# Designing a minibinder for a Brevundimonas STAS/SEC14 protein

The target is a STAS/SEC14 domain-containing protein from Brevundimonas.

Target sequence: MSDAPLPSGISDAPTAIRRLPGPRPDLLIFEVDARIHTADMAWMGATVSQAMEAFDRIDILLLIRRFEGATPGALFEPTALKAEAASILGVRRYVVVGAPAWAEAAITLGGWLSPVESQTFDAAEEIQARAWIDRP

Starting binder: MPPVSEEELEEFLKELEKALPRFVKEAEKFLKKAFRARRASRGGSKRLIRIILRRAAFAFLANKIFLWYYSANQ

A model of the two together, with the target as the first chain:
């Protein structure tokens, strides 16, 4: 089955990560549904960086449908690494839905060590997660 | 789950060793720019930046090790 043409070339489209429509332009919603490769992280890093250039602070909602890890190249992808560095002050709220239980500790520690307001939710709690990140 | 090979661990640690100083350098650049833009005038801003960088570096290391461990065991 062929997909509809993309606004940019297909070579720019990630396979494991897609951006979902959100209620406001400074809330970025990403869906993860496969093993994350270098190109996925480069695309997501560029997307987050562009948003942080357009807004003083952004919110990020990460919806993990299937956690199959990341390749070594994705872990250290330079565009994403730069976005991670900028996110220390450029991200206001960071929410992860469907994180494996063992990853929840790392996300909580990251929130403790960073000014970013972070929260995890179970896969069944997506509605609550969307309400939490969109609260005044 | 298959065990992680010594070669895979060594490759990860080599890449982590390269990535950490790059992350710290980028983070320092953004923090200095942000504090200058907010006109943070207190002499303690260099100290606060170092505290934030140290914490961010620890969080970076923990998150990468965690992600690698669970990615390798999928």
């Amino acid at each position: 089955m062929s997909d509809a043409p993309l606004p940019s070339g297909i070579s720019d489209a990630p396979t494991a990560i897609r951006r979902l429509p959100g209620p406001r332009p400074d809330l970025l919603i990403f869906e993860v549904d496969a093993r994350i490769h270098t190109a996925d992280m480069a695309w997501m890093g560029a997307t987050v960086s562009q948003a942080m250039e357009a807004f003083d602070r952004i919110d990020i909602l990460l919806l993990i449908r299937r956690f199959e890890g990341a390749t070594p190249g994705a872990l250290f992808e330079p565009t994403a690494l730069k976005a991670e560095a900028a996110s220390i002050l450029g991200v206001r709220r960071y929410v992860v839905v469907g994180a494996p239980a063992w990853a929840e500790a790392a996300i909580t520690l990251g929130g403790w060590l960073s000014p970013v307001e972070s929260q995890t939710f179970d896969a069944a709690e997506e509605i609550q997660a969307r309400a939490w990140i969109d609260r005044p | 789950m298959p065990p992680v090979s010594e070669e895979e661990l060594e490759e990860f640690l080599k890449e982590l060793e390269k990535a950490l100083p790059r992350f710290v350098k980028e983070a320092e650049k953004f923090l200095k720019k942000a504090f200058r833009a907010r006109r943070a005038s207190r002499g303690g801003s260099k100290r606060l930046i170092r505290i934030i960088l140290r914490r961010a570096a620890f969080a970076f290391l923990a998150n990468k090790i965690f992600l690698w461990y669970y990615s390798a065991n999928q």

All structures and outcomes here are computed rather than measured, with effects on binding inferred from the interfaces of predicted complexes.

## Along the binder's two helices

Problem 1. In the starting design, the first reference, Leu16 touches target Phe76 and Arg55 touches target Leu113. Binder Lys64 meets the target at Phe76, the Leu75 backbone (a hydrogen bond) and Glu84 (a salt bridge). What does L16M/R55Y/K64Q do?

Solution. Predicted binding is much weaker, and the candidate cannot be placed reliably. Neutral glutamine cannot form the salt bridge, a plausible cause, though no swap is isolated.

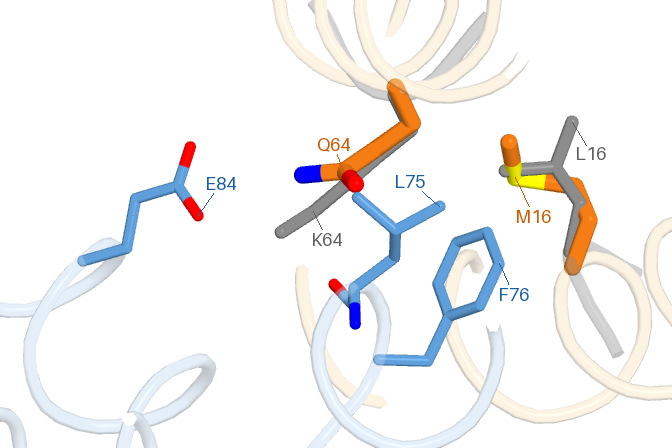
K64Q and L16M near target Leu75, Phe76 and Glu84, with old side chains gray, new ones orange and target residues blue. These views use one predicted model apiece and draw its polar contacts as dashes; the text counts only contacts that most of the models share.

Problem 2. Glu26, on the binder's first helix, only grazes target Lys82 and Ala85. How does E26W fare?

Solution. The modelled interaction gets stronger, and this candidate becomes the reference. Trp26 lies against target Leu81 and Lys82, while binder Phe60 replaces Arg22 as a partner of Leu81. The broad indole ring probably covers nonpolar surface that glutamate leaves exposed.

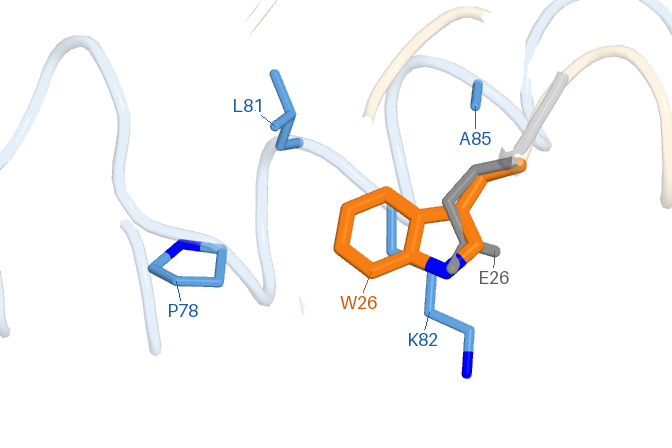
E26W beside target Pro78, Leu81, Lys82 and Ala85.

Problem 3. Binder Ala27 touches target Ala85, Arg55 touches target Leu113, and Phe66 rests on target Trp102 and Ala106. What follows from A27L/R55M/F66L?

Solution. The swaps are predicted to weaken binding. Leu27 reaches target Ile88, but binder Ala56 loses it. Met55 keeps its partner, while Leu66 loses target Ala106. The lost packing may outweigh the gain, though blame cannot be assigned to one swap.

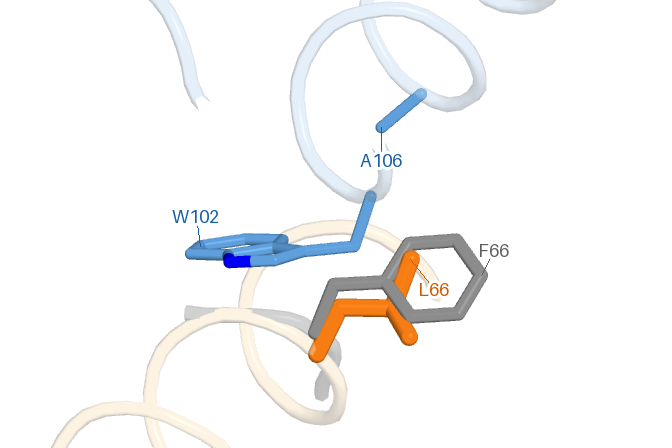
F66L beside target Trp102 and Ala106.

Problem 4. Leu67, on the binder's second helix, sits against target Phe67 and Leu75. What is the effect of L67Y?

Solution. Predicted binding is weaker. Tyr67 keeps both partners and adds target Trp102, so the contacts do not explain the result. A larger ring with a polar hydroxyl may fit this greasy spot less comfortably.

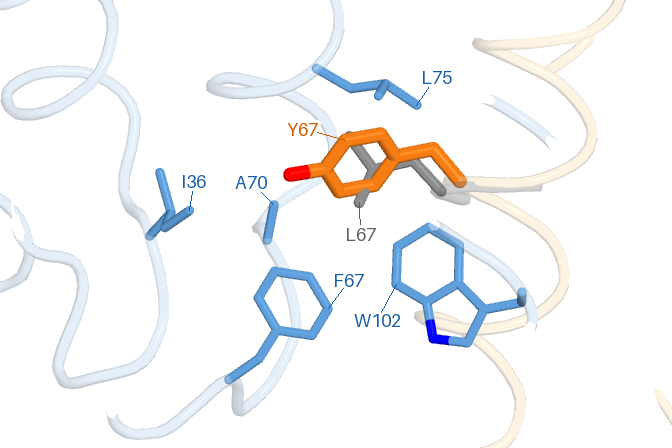
L67Y among target Phe67, Leu75 and Trp102.

Problem 5. Binder Ala34 just brushes target Leu89, and Arg55 lies on target Leu113. How does A34D/R55L compare with the reference?

Solution. The modelled interaction gets weaker. Asp34 presses against target Leu89, and Leu55 retains target Leu113. Placing a carboxylate against leucine may cost it favorable contact with water, although losing the charge at binder position 55 could also matter.

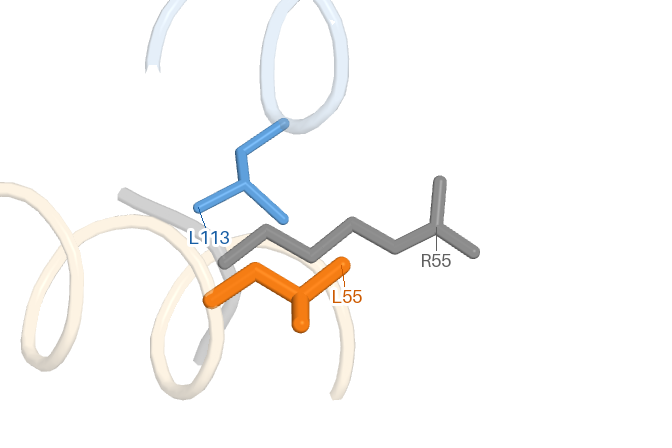
R55L beside target Leu113.

## The second helix and its neighbors

Problem 6. Binder Arg55 and Ala59 both touch target Leu113, while Lys64 engages target Leu75, Phe76 and Glu84. What happens with R55K/A59K/K64R?

Solution. Predicted binding is stronger, and all three swaps enter the reference. Lys55 stays on target Leu113, Lys59 meets target Gly110, and Arg64 preserves the hydrogen bond, packing and salt bridge. Elsewhere, binder Trp26 gains target Pro78, while binder Phe23 and Phe66 lose target Leu81 and Ala106, respectively. Arginine's broad charged group may bridge a backbone carbonyl and a carboxylate more easily than lysine, but the gain belongs to the set.

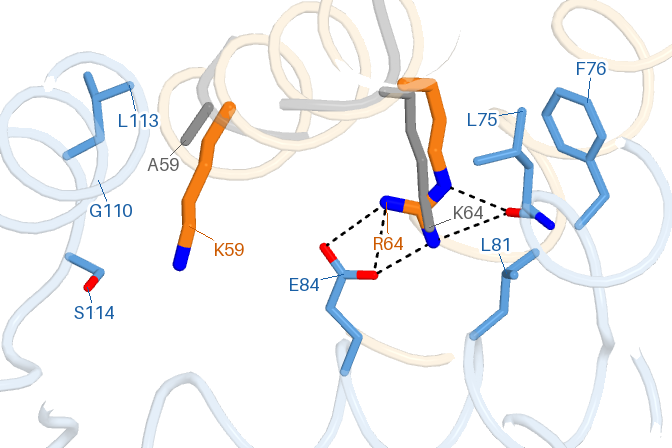
K64R and A59K with target Leu75, Phe76, Glu84, Gly110 and Leu113.

Problem 7. Binder Tyr70 now touches target Phe67, Gly69 and Trp102 and hydrogen-bonds to the Phe67 backbone. What does Y70D do?

Solution. It is predicted to weaken binding. Asp70 touches and hydrogen-bonds to target Trp102 but loses the other contacts. The new bond apparently cannot replace the reach and surface of the aromatic ring.

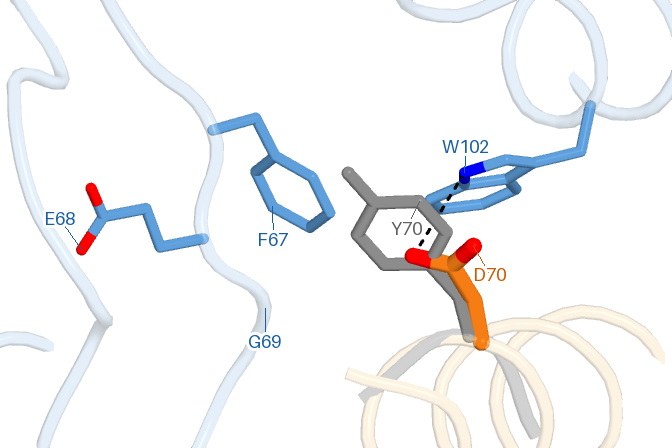
Y70D near target Phe67, Gly69 and Trp102.

Problem 8. Binder Leu16 contacts target Phe76, and Lys55 contacts target Leu113. How does L16F/K55R fare?

Solution. The modelled interaction gets weaker. Both new residues keep their partners, and the backbone of binder Ser71 gains a hydrogen bond to target Arg35, but binder Phe58 leaves target Leu113. The larger side chains may shift the helices a little, though the contacts give no clear explanation.

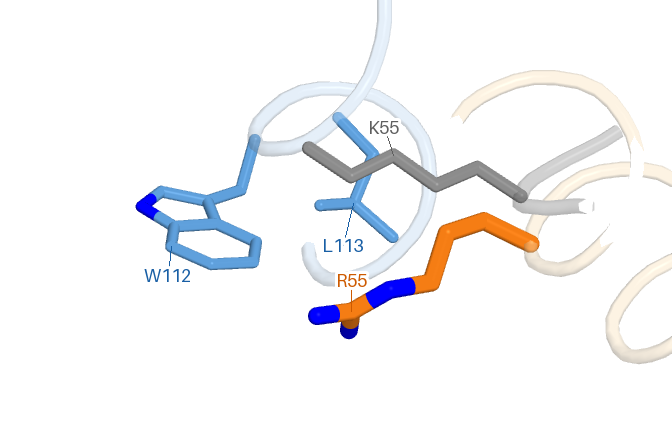
K55R beside target Trp112 and Leu113.

Problem 9. Binder Ala56 rests on target Ile88, and Tyr70 spans target Phe67, Gly69 and Trp102. What comes of A56V/Y70R?

Solution. This candidate has weaker predicted binding. Val56 keeps its partner, but Arg70 retains only target Trp102 and loses the backbone hydrogen bond. Binder Phe58 also leaves target Leu113. The resemblance to Y70D suggests that removing tyrosine contributes, without clearing valine.

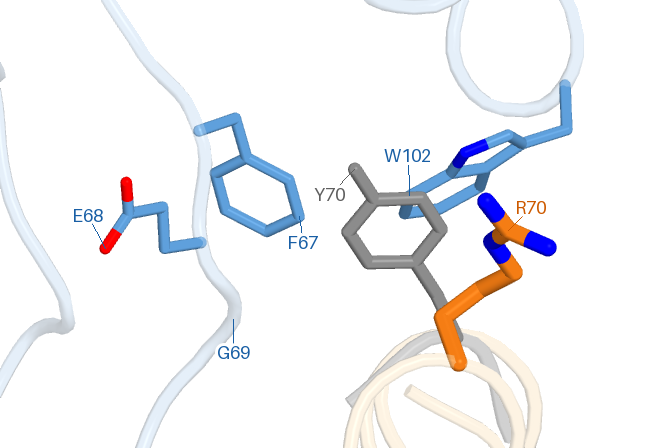
Y70R near target Phe67, Gly69 and Trp102.

## Around target Leu75, Phe76 and Glu84

Problem 10. Binder Leu31 touches target Leu89, while Arg64 links target Leu75, Phe76 and Glu84. What is the effect of L31I/R64G?

Solution. The modelled interaction gets far weaker. Ile31 adds target Ile88, but Gly64 makes no lasting contact. Other contacts rearrange, and binder Tyr70 loses its hydrogen bond to the target backbone. Glycine is the likelier cause, since it removes arginine's polar bonds and tends to destabilize helices.

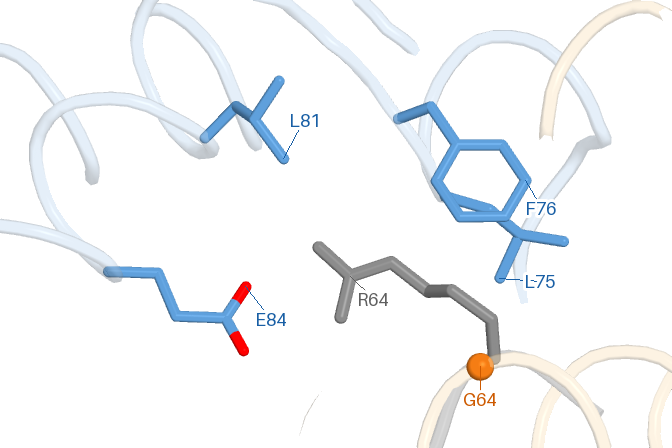
R64G with target Leu75, Phe76, Leu81 and Glu84.

Problem 11. Binder Leu16 lies against target Phe76. What does L16I do?

Solution. Predicted binding is essentially unchanged, and the reference keeps leucine. Ile16 still meets target Phe76, although binder Phe58 loses target Leu113. A nonpolar side chain of equal size seems to serve about equally well.

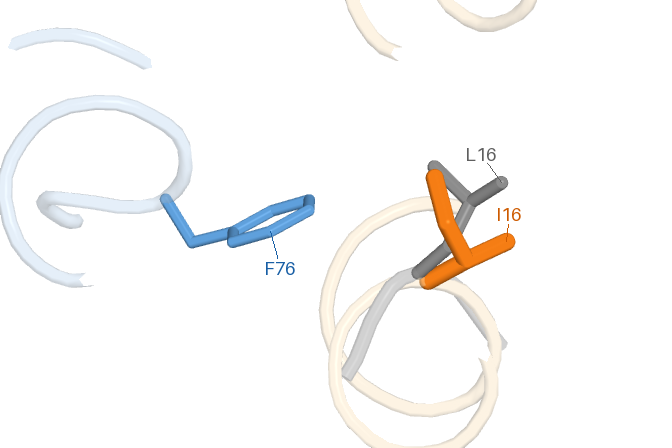
L16I beside target Phe76.

Problem 12. Binder Arg38 skims target Asp56, Ala62 has no regular partner, and Trp68 covers target Leu75. How does R38I/A62I/W68R fare?

Solution. The combination is predicted to weaken binding greatly, leaving no trustworthy bound arrangement. Replacing an aromatic cover for leucine with a charged group is a reasonable suspect, but either isoleucine could contribute.

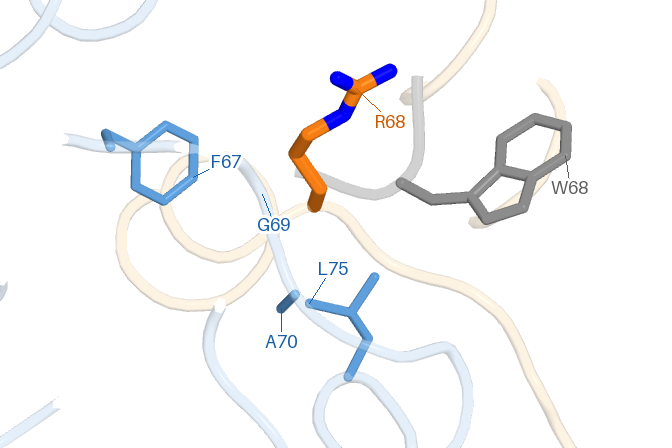
W68R near target Phe67, Gly69, Ala70 and Leu75.

Problem 13. Glu15, on the binder's first helix, touches target Phe76. What follows from E15W?

Solution. Predicted binding is far weaker, and the binder's placement is too uncertain to read contacts from. The same exchange helps at binder position 26, but that glutamate scarcely reaches the target. Here it is already in contact, so there may be no room for an indole.

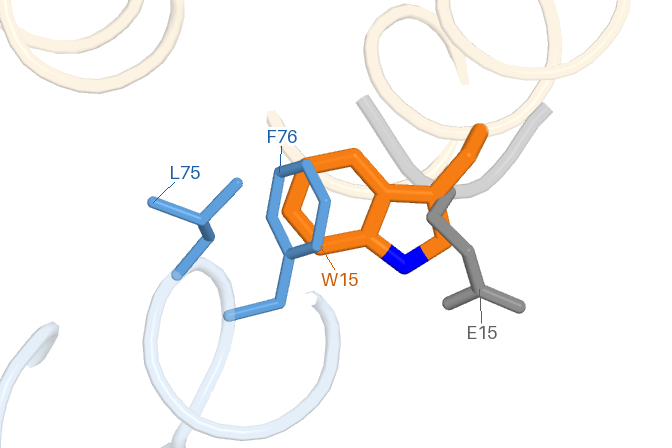
E15W laid onto the reference's pose, beside target Leu75 and Phe76.

Problem 14. Binder Leu16, Lys55 and Trp68 touch target Phe76, Leu113 and Leu75, respectively. What happens with L16M/K55W/W68L?

Solution. The modelled interaction gets much weaker. Met16 and Trp55 keep their partners, but Leu68 has no stable hold on the target. Binder Arg22 and Trp26 lose target Pro78, and binder Phe58 loses target Leu113, while Tyr70 gains target Glu68. Both candidates lacking Trp68 fare badly, which suggests that its large ring matters, though neither isolates it.

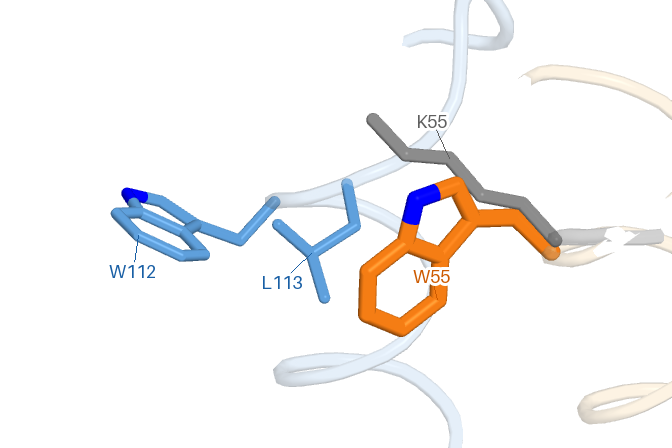
K55W beside target Trp112 and Leu113.

Problem 15. Phe12, early in the binder's first helix, nestles against target Leu75 and Phe76. What does F12R do?

Solution. This single swap is predicted to weaken binding sharply, and no dependable complex emerges. The two nonpolar target side chains probably suit a phenyl ring while offering nothing to compensate for burying a charge.

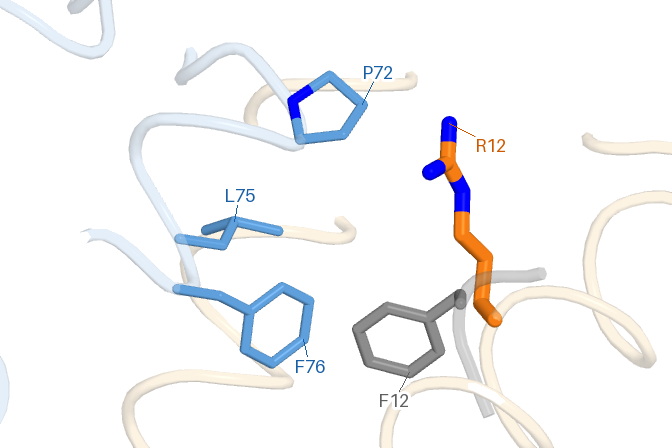
F12R laid onto the reference's pose, near target Pro72, Leu75 and Phe76.

Problem 16. Binder Ala19 touches target Phe76, Phe23 touches target Glu84 and Ala85, and Phe60 touches target Leu81. How does A19R/F23L/F60M compare?

Solution. Predicted binding is much weaker, with no clear position for the binder. The candidate removes two aromatic rings and puts a long charged residue in place of a small one. Any of these could disturb the central packing.

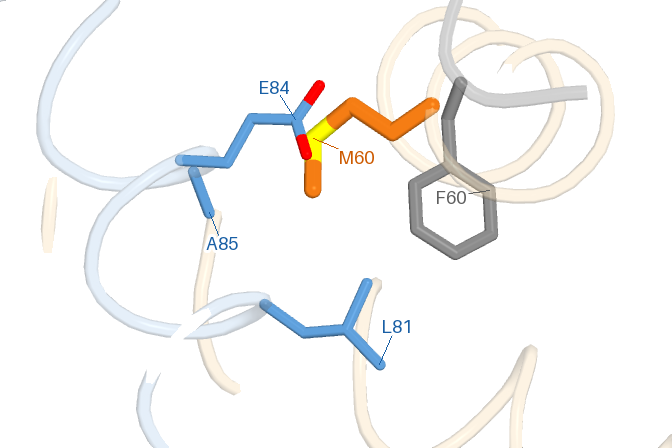
F60M near target Leu81, Glu84 and Ala85.

## The flanks at target Leu89 and Trp102

Problem 17. Binder Leu31 rests on target Leu89, and Phe66 on target Trp102. What is the effect of L31A/F66L?

Solution. The modelled interaction gets stronger, making this candidate the reference. Leu66 keeps target Trp102, and Ala31 hardly reaches target Leu89, which binder Ala34 now contacts. Binder Arg38 settles against target Arg57 despite their like charges. Contacts with target Pro78 are lost, as is binder Tyr70's hydrogen bond to the target backbone. Trimming position 31 may let the end of the first helix approach more closely. F66L also appears in the third candidate, where predicted binding is weaker, so its own contribution is unresolved.

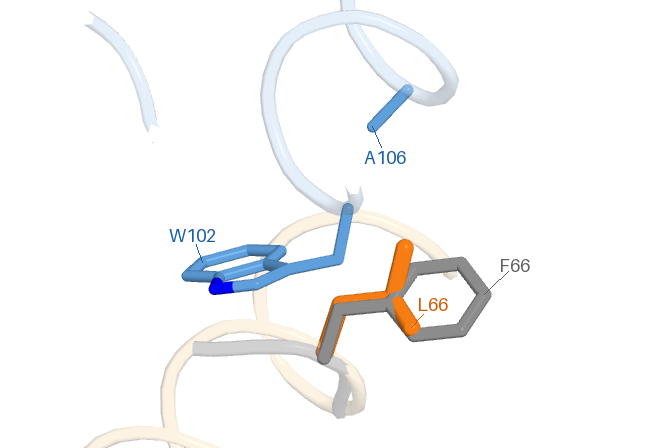
F66L with target Trp102 and Ala106.

Problem 18. Binder Leu16 touches target Phe76, Phe35 touches target Leu89, and Arg64 holds target Leu75, Phe76 and Glu84. What comes of L16F/F35V/R64Y?

Solution. Predicted binding is far weaker, and the complex has no reliable geometry. Tyrosine cannot supply the salt bridge. Every candidate that removes the positive charge at binder position 64 suffers heavily, which points to that charge, although each carries other swaps.

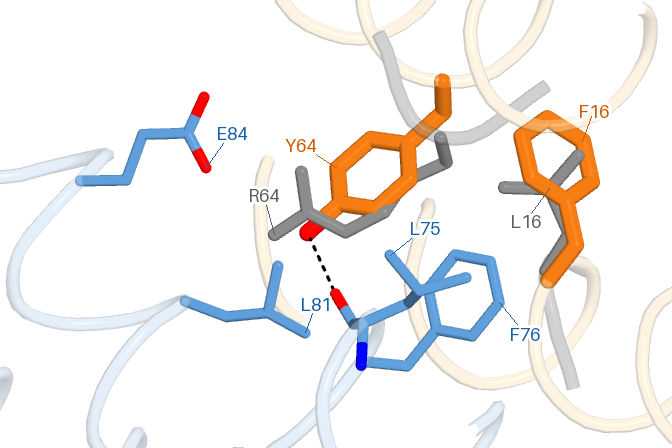
R64Y and L16F near target Leu75, Phe76 and Glu84.

Problem 19. Binder Trp26 covers target Leu81 and Lys82, and Gln74 touches target Glu68. Binder Arg38, lying against target Arg57, hydrogen-bonds to the backbones of target Asp56 and Leu89 and forms a salt bridge with Asp56. How does W26A/R38W/Q74R fare?

Solution. The swaps are predicted to weaken binding greatly. Ala26 merely grazes target Ala85, Trp38 finds no consistent partner, and Arg74 touches target Glu68 without forming a salt bridge. Binder Phe30 and Phe35 lose target Ala85 and Leu89, respectively. Losing both the helpful indole and arginine's polar network probably accounts for the drop.

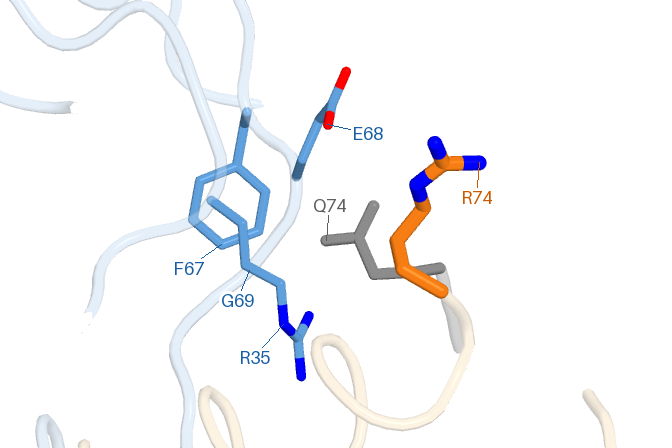
Q74R near target Arg35, Phe67, Glu68 and Gly69.

## What this target wants from a binder

The best design is the candidate from Problem 17. It carries E26W/L31A/R55K/A59K/K64R/F66L, and its predicted binding is far stronger than that of the start, with a confidently modelled interface.

Final binder: MPPVSEEELEEFLKELEKALPRFVKWAEKFAKKAFRARRASRGGSKRLIRIILRKAAFKFLANRILLWYYSANQ

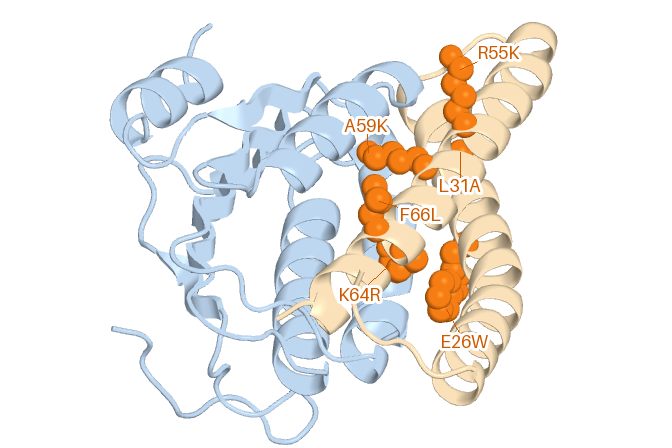
The whole final complex, with the target pale blue, the binder pale orange and side chains that differ from the start as orange spheres.

The predictions favor a largely nonpolar cover over target Leu75 and Phe76: an aromatic ring at binder position 12 and probably 68, leucine or isoleucine at 16, and leucine at 67. Beside it, they favor a positive residue at binder position 64 that joins the target's Leu75 backbone to Glu84.

Along the target surface from Leu81 to Leu89, the preferred design combines aromatic Phe23, Trp26, Phe30, Phe35 and Phe60 with alanines at 27, 31, 34 and 56. Of these, only Trp26 is supported by a single swap. On the flanks, the predictions favor binder Tyr70 against target Trp102, and probably Arg38 against target Asp56. Binder Lys55, Lys59 and Leu66 are supported only in combinations.

The predictions argue against arginine at binder position 12, tryptophan at 15, tyrosine at 67, charged residues at 70 and, most likely, neutral residues at 64. Extra bulk appears useful where it reaches uncovered target surface, and risky where the binder already fits closely.